The target was a TerB family tellurite resistance protein from Mycoplasmatota.

Target sequence: MVAVDGEPTIFEQRILNMMLAEVGDDIINEYTFSLSSDLDVTIDFFVNSPKTVRHIVLLNLLKLSMFDDLYNTSEHFFLDNLRRQFKITNAKRKELMQLIFDERDWHEKAKRTVLE

Starting nanobody, numbered sequentially along the chain: QVQLVESGGGLVQAGGSLRLSCTASGRSIDDLEVAWFRQAPGKEREFLATVLGDDGRAYYMDSVKGRFTISRDKGKNTVYLQMDSLKPEDTAVYYCTAYDDDPSDNQYWGQGTQVTVSS

All structures and effects on binding were computed, not measured.

## Step 1: CDR2 and CDR3

The first step combined L52W in CDR2 with Y99R, D102N and D105E in CDR3. Leu52 had rested against target Met97, Gln98 and Phe101. Tyr99 had hydrogen-bonded to target Asp80, Asp105 had formed salt bridges with target Arg83 and Arg84, and the nanobody's Asp102 had no stable contact.

The set was predicted to boost binding, and the design became the template for further substitutions. Trp52 lay against target Lys94, Met97 and Gln98, while Asn102 remained free. Arg99 formed a salt bridge with target Asp80, despite the like charges of Arg83 and Arg93 nearby, and Glu105 still paired with Arg83. The larger ring and new charge pair may have helped, but their effects could not be separated.

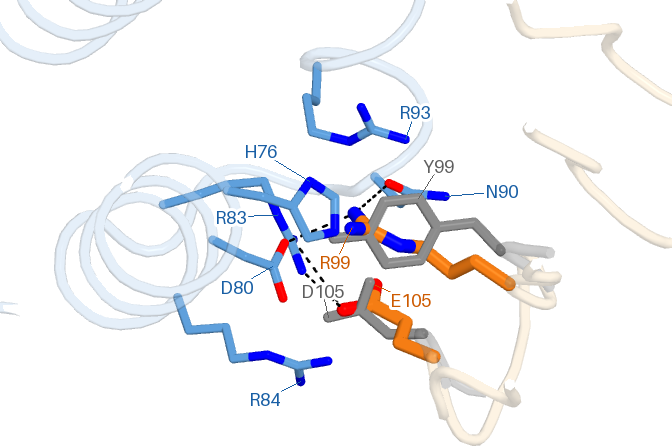
Y99R and D105E near target Asp80, Arg83 and Arg84, with old side chains in gray, new ones in orange and target residues in blue. Only one of the repeated predictions is pictured each time, with dashes for its possible hydrogen bonds; the description keeps to bonds found in a majority of the models.

## Step 2: Position 52

W52E exchanged the ring lying on target Lys94, Met97 and Gln98 for a carboxylate. The change was predicted to diminish binding and was discarded. Glu52 formed a salt bridge with Lys94 but no longer reached the other residues, and the nanobody's Asp54 lost its own bridge to that lysine. Nonpolar surface was apparently traded for a charge pair that only displaced an existing one.

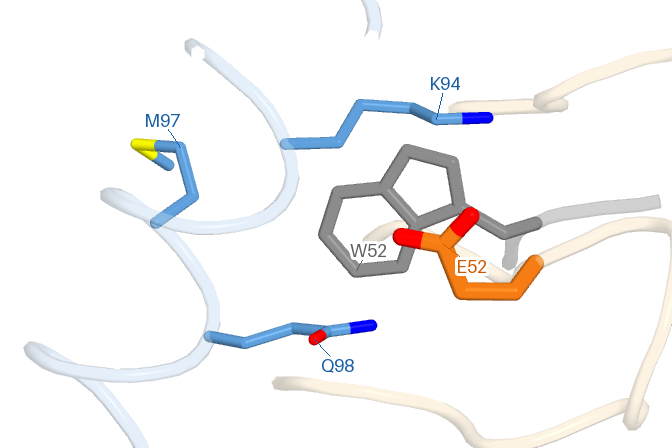
W52E beside target Lys94, Met97 and Gln98.

## Step 3: Position 55

D55Y replaced a CDR2 aspartate that only grazed target Gln98. Predicted binding diminished, and Asp55 was retained. The complex could not be modelled reliably, so contacts offered no explanation.

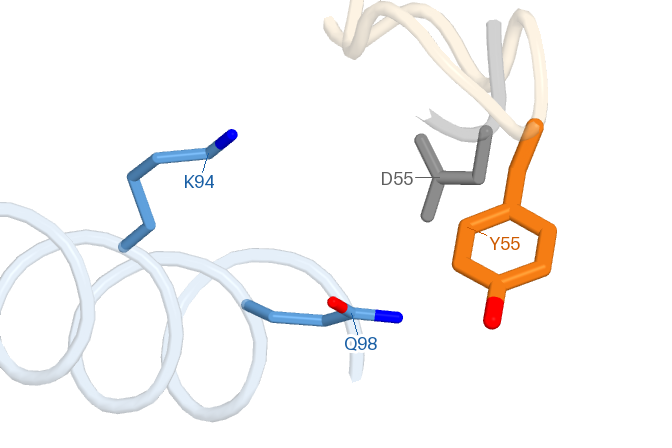
D55Y with target Lys94 and Gln98.

## Step 4: Position 57

Arg57 in CDR2 had formed a salt bridge with target Asp102 and was changed by R57Y. This substitution was predicted to boost binding and entered the template. Tyr57 settled against target Gln98, and the nanobody's Glu33 gained a hydrogen bond to target Asn90. An exposed salt bridge competes with water, so the ring's packing may have been worth more.

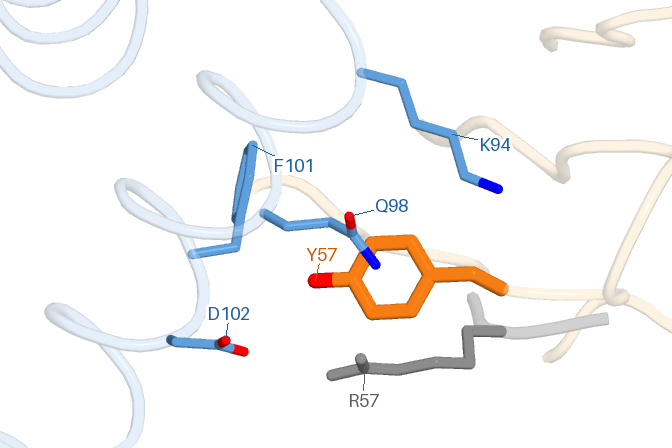
R57Y near target Gln98, Phe101 and Asp102.

## Step 5: Position 54

D54G removed the CDR2 side chain that paired with target Lys94. The prediction was for diminished binding, so the template stood. Gly54 made no lasting contact. The lost salt bridge was the likely cause, although glycine may also have loosened the loop.

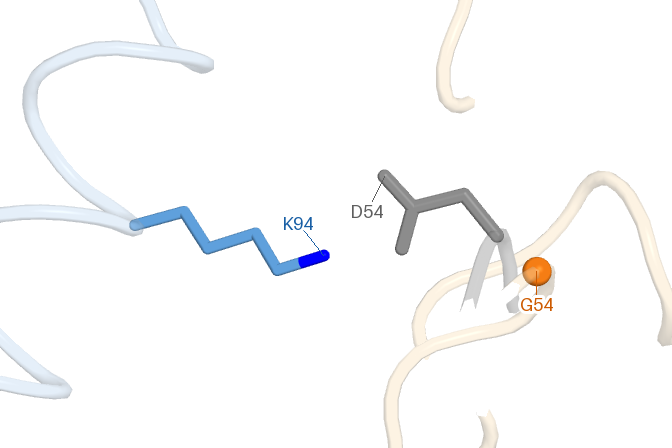
D54G opposite target Lys94.

## Step 6: CDR2 and position 105

D55G, Y57I, Y59G and E105P were made together. In the template, Asp55 now paired with target Lys94, Tyr57 lay on Gln98, and Tyr59 covered Met97 and Phe101. Glu105 bridged target Arg83 and Arg84.

The combination was predicted to diminish binding sharply and was rejected. Gly55 lost contact, while Ile57 and Gly59 scarcely reached the target. Pro105 kept a backbone hydrogen bond to target Arg84 but had no charge to offer. Packing and charge pairing had been removed at once, and either could have mattered.

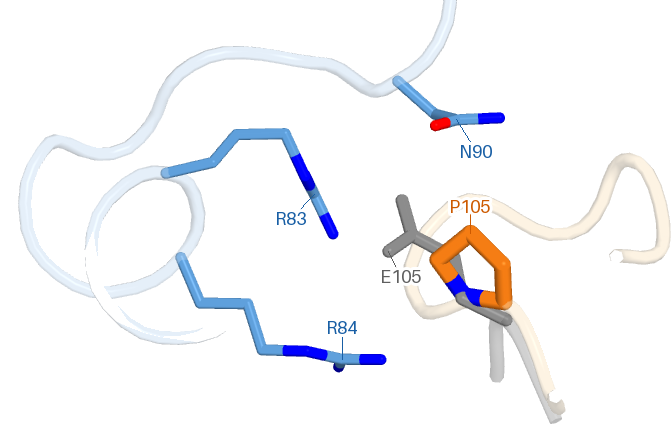
E105P near target Arg83, Arg84 and Asn90.

## Step 7: CDR1 and CDR3

This step joined V34M, at a CDR1 position with no stable contact, to R99E and E105D. Arg99 had paired with target Asp80 and hydrogen-bonded to His76 and Asn90, while Glu105 had engaged target Arg83 and Arg84.

Predicted binding was greatly diminished, and none of the changes was kept. Met34 made no contact, Glu99 placed a negative charge beside target Asp80, and the nanobody's Asp105 merely brushed Arg84. Because aspartate at 105 had paired well in the starting design, repulsion at 99 was the more plausible cause.

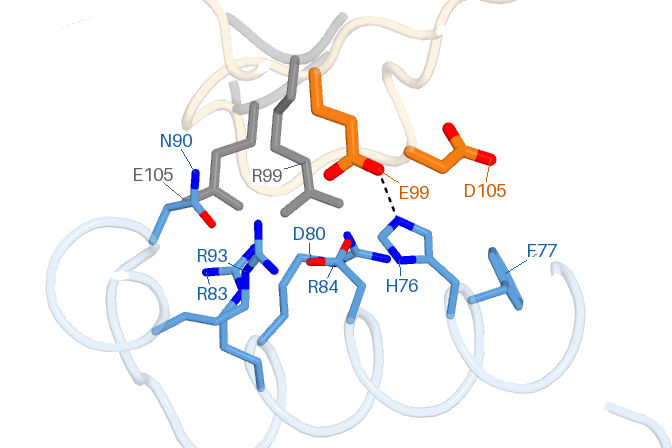
R99E and E105D near target His76, Asp80, Arg83 and Arg84.

## Step 8: Positions 57, 99 and 104

Y57M, R99P and S104T altered the ring on target Gln98, the partner of target Asp80 and a CDR3 serine at the edge of target Arg84. Together they were predicted to diminish binding, and they were set aside. The nanobody shifted on the target, leaving Met57 without a stable contact and Pro99 and Thr104 with only glancing ones. Proline could not replace the salt bridge and may also have reshaped CDR3.

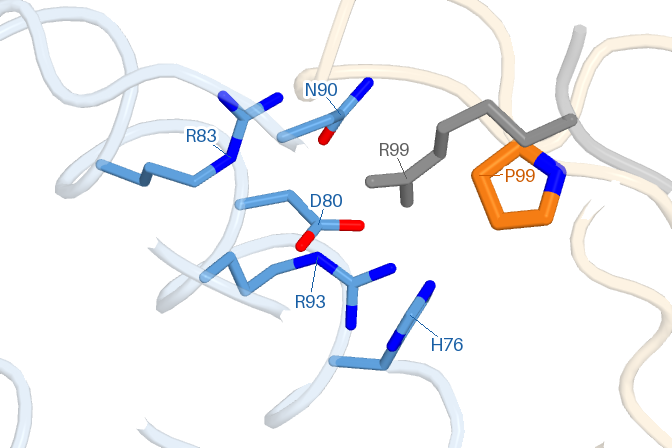
R99P near target His76, Asp80 and Arg93.

## Step 9: Across the CDRs

The next substitutions were E33N, W52E, E105Y and Q107L. Glu33 had paired with target Arg93, Trp52 had lain against Asn90, Arg93 and Lys94, Glu105 had bridged Arg83 and Arg84, and Gln107 had skimmed His76.

A steep loss of binding was predicted, and the template was unchanged. No dependable model of the complex emerged. W52E had already been unfavorable alone, and removing acids that faced target arginines may have added to the loss.

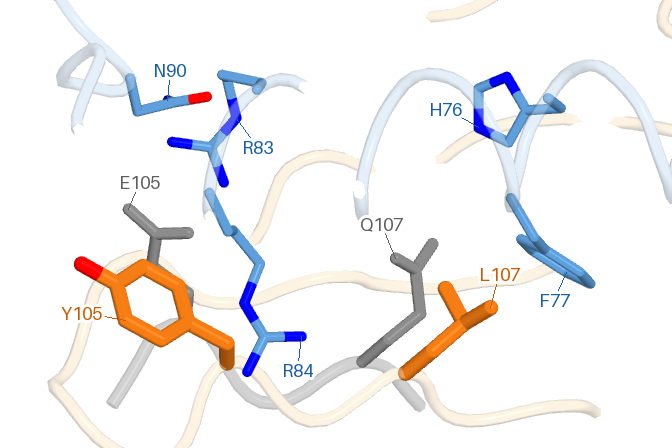
E105Y and Q107L with target His76, Arg83 and Arg84.

## Step 10: CDR2 and position 99

D55P, Y57L, Y59L and R99S replaced the residues that met target Lys94, Gln98, the Met97–Phe101 patch and Asp80, respectively. The group was predicted to diminish binding markedly and was dropped.

Leu59 packed well, against target Lys94, Met97, Gln98 and Phe101, but Pro55 lost contact and Leu57 made little. Ser99 hydrogen-bonded to target Asn90 without reaching Asp80, and the nanobody's Asp54 let go of Lys94. The lost charge pairs probably contributed more than the change at 59.

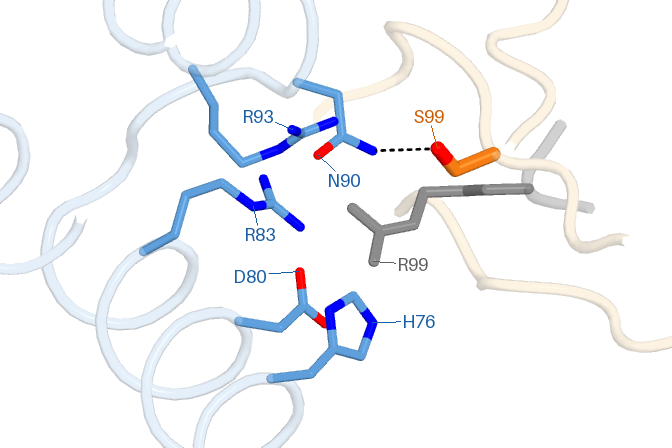
R99S near target Asp80, Asn90 and Arg93.

## Step 11: Positions 54, 59 and 99

D54S, Y59H and R99S changed a partner of target Lys94, the ring over Met97 and Phe101, and the partner of Asp80. Binding was predicted to diminish greatly, so these too were discarded. The nanobody could not be placed with confidence. The loss of charges at 54 and 99 was consistent with earlier results, but no individual cause could be identified.

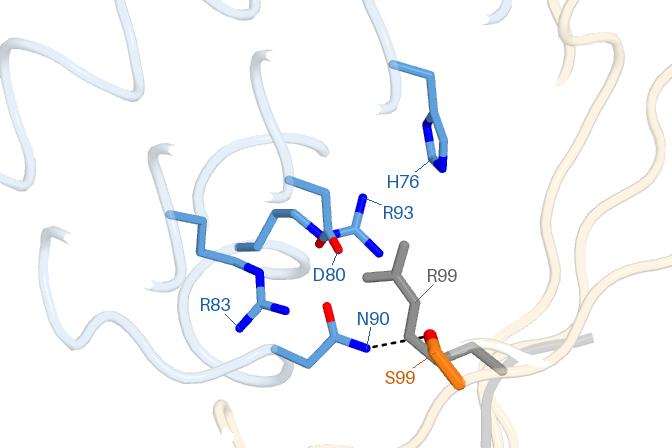
R99S with target His76, Asp80 and Asn90.

## Step 12: Position 102

N102D restored the original CDR3 aspartate in place of an asparagine with no stable target contact. It was predicted to boost binding and was carried forward. The aspartate made no stable contact either, so the contacts did not explain the gain. Longer-range attraction to the target's basic residues was one possibility.

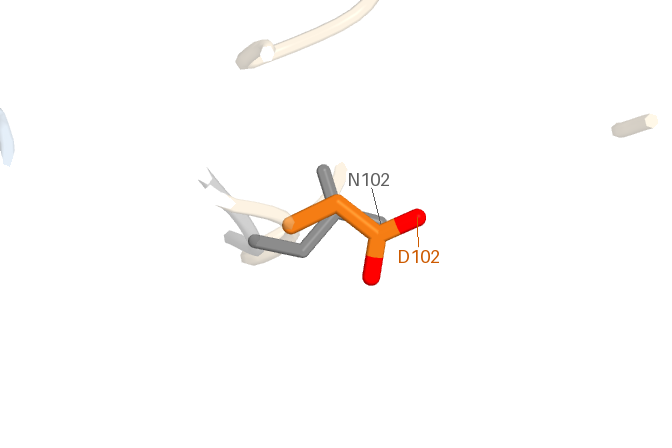
N102D, with no target residue close enough to be drawn.

## Step 13: Positions 34, 59 and 105

V34M, Y59L and E105D were applied together. Val34 had no stable contact, Tyr59 covered target Met97 and Phe101, and Glu105 bridged target Arg83 and Arg84.

The prediction showed a boost in binding, and this design became the template. Met34 stayed out of contact, and Leu59 maintained the nonpolar packing. The nanobody's Asp105 kept the salt bridges and added a hydrogen bond to target Asn90, while its Asp102 now met target Thr89 and the Asn90 backbone. The shorter acid may have seated CDR3 more closely, although no substitution was tested alone. All had appeared in rejected sets, showing how a combination can obscure acceptable changes.

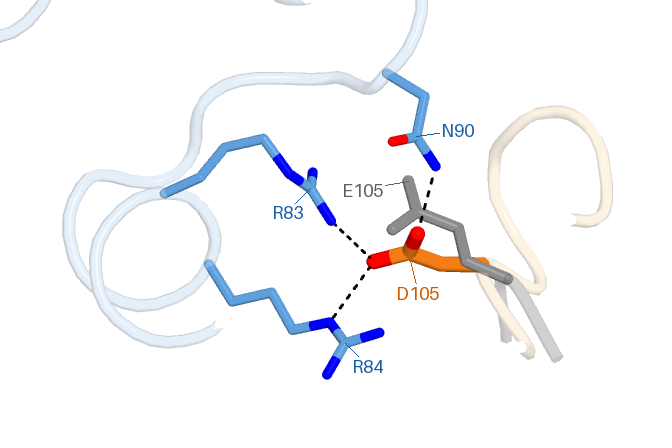
E105D near target Arg83, Arg84 and Asn90.

## Step 14: Positions 57, 99 and 102

The substitutions were Y57F, R99S and D102Y. Tyr57 lay on target Gln98 and now also hydrogen-bonded to target Asp102, and Arg99 paired with target Asp80. The nanobody's own Asp102 hydrogen-bonded to the backbone of target Asn90 and Ala91.

The trio was predicted to diminish binding and was not adopted. Phe57 kept the packing but lacked the hydroxyl, Ser99 hardly reached Asn90, and Tyr102 lost contact. Each position gave up a polar interaction, so the cost may have been shared.

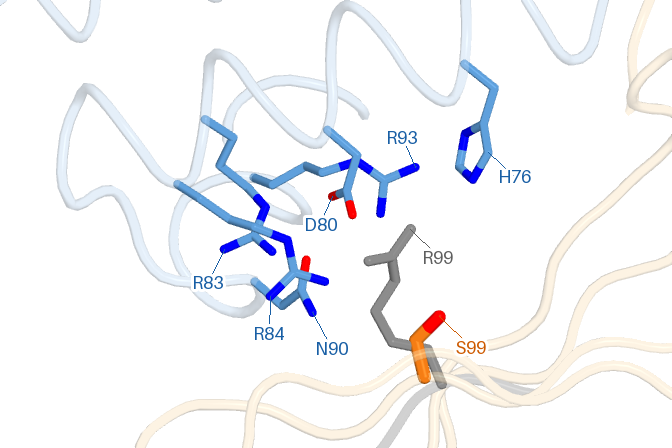
R99S near target Asp80, Arg83 and Asn90.

## Step 15: Position 29

I29V shortened a CDR1 side chain with no stable target contact. Predicted binding was essentially unchanged, and the template kept Ile29. Val29 also stayed clear of the target, which probably explained the indifference.

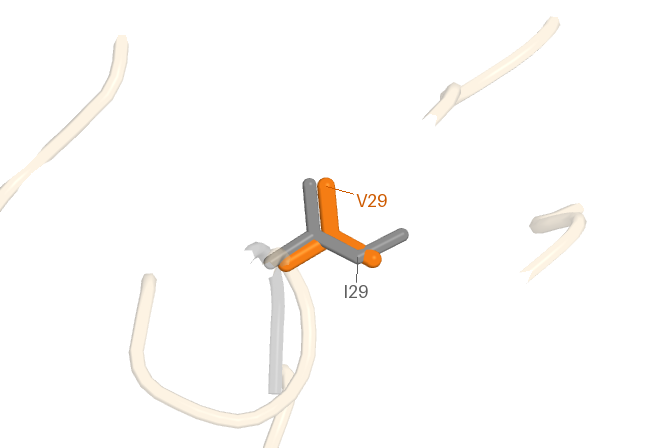
I29V, with no target residue near enough to be shown.

## Step 16: Positions 57, 59, 99 and 107

Y57R, L59Y and R99Y restored starting residues and were accompanied by Q107L. Tyr57 had engaged target Gln98 and Asp102, Leu59 had covered Met97 and Phe101, Arg99 had paired with Asp80, and Gln107 had hydrogen-bonded to His76.

This set was predicted to diminish binding substantially and was abandoned. Arg57 made only marginal contact, and Tyr59 hydrogen-bonded to target Asp102 but left Met97. Tyr99 hydrogen-bonded to target Asp80 and Arg83, and Leu107 rested on His76 without a polar bond. The result agreed with step 4's preference for Tyr57, though the other changes could also have contributed.

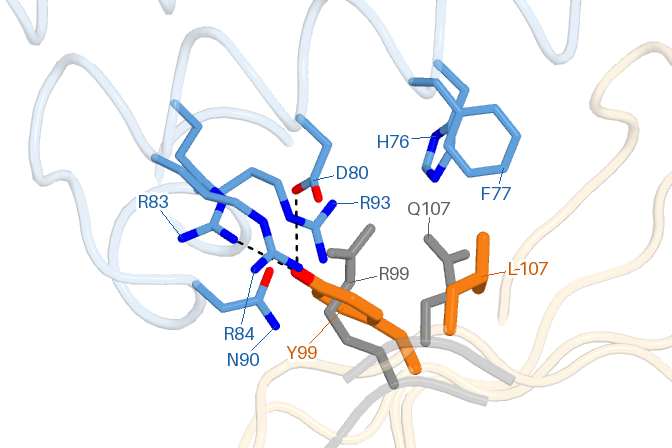
R99Y and Q107L near target His76, Asp80 and Arg83.

## Step 17: Position 105

D105Y replaced the nanobody aspartate that bridged target Arg83 and Arg84 and hydrogen-bonded to Asn90. On its own, it was predicted to diminish binding sharply, and the aspartate was retained. Tyr105 merely leaned on Arg84. A neutral ring apparently could not stand in for a carboxylate among these arginines.

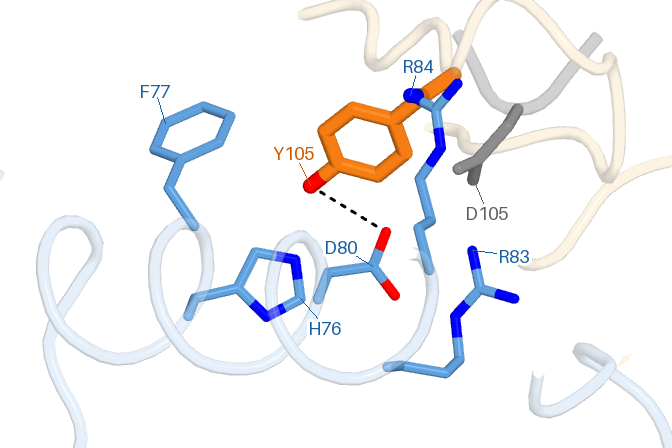
D105Y near target Arg83 and Arg84, with the old binder laid onto the new pose.

## Step 18: Position 107

Q107E added a charge to the CDR3 residue that hydrogen-bonded to target His76. It made little difference to predicted binding, and Gln107 stayed. Glu107 preserved the hydrogen bond and packed against the histidine, suggesting that either an amide or an acid could serve.

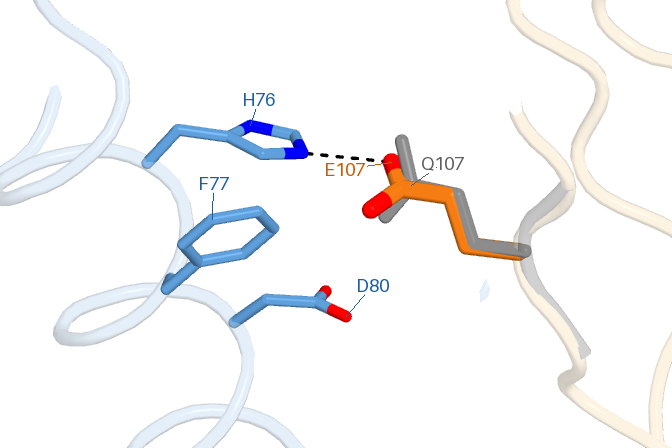
Q107E beside target His76, Phe77 and Asp80.

## Step 19: Position 59

L59I moved the branch point of the side chain covering target Met97 and Phe101. Binding was predicted to remain about the same, so Leu59 was kept. Ile59 still met Phe101 but not Met97, which suggested some latitude in side-chain shape.

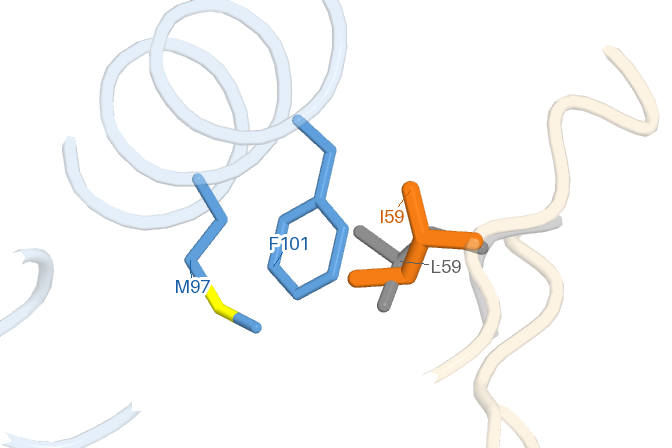
L59I beside target Met97 and Phe101.

## The resulting design

The best design was the template from step 13, which differed from the start by V34M, L52W, R57Y, Y59L and Y99R. It was predicted to bind far better than the starting nanobody, with a confidently modelled interface.

Final sequence: QVQLVESGGGLVQAGGSLRLSCTASGRSIDDLEMAWFRQAPGKEREFLATVWGDDGYALYMDSVKGRFTISRDKGKNTVYLQMDSLKPEDTAVYYCTARDDDPSDNQYWGQGTQVTVSS

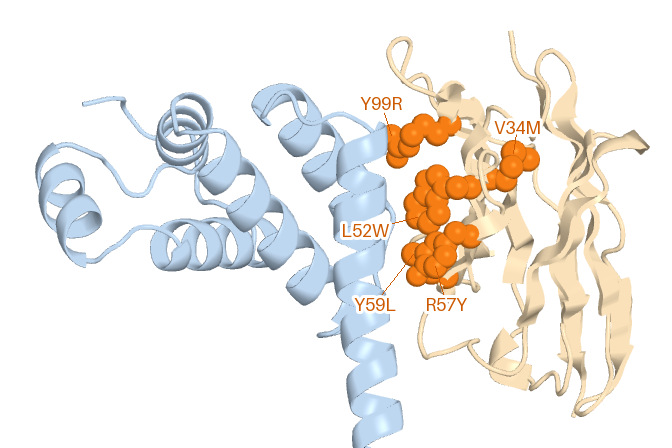
The whole final complex, with the target in pale blue, the binder in pale orange and side chains that differ from the start as orange spheres.

## What the predictions favored

In CDR3, the predictions favored an acid at 105 facing target Arg83 and Arg84, and aspartate at 102 near target Asn90. They also favored arginine at 99 opposite target Asp80, although that position was never varied alone.

In CDR2, they favored Trp52 against target Lys94 and Met97, aspartates at 54 and 55 beside Lys94, and Tyr57 on Gln98. Leucine or isoleucine suited position 59, over target Phe101.

Glu33 in CDR1 paired with target Arg93. The unvaried framework also carried part of the interface: nanobody Arg45 and Phe47 formed backbone hydrogen bonds with target Thr73 and Tyr71, while Asp62 and Lys65 paired with target Arg104 and Asp105, respectively.

Positions 29 and 107 tolerated conservative changes. The substitutions to avoid, according to the predictions, were tyrosine at 55 or 105, glutamate at 52, glycine at 54, and probably an acid at 99.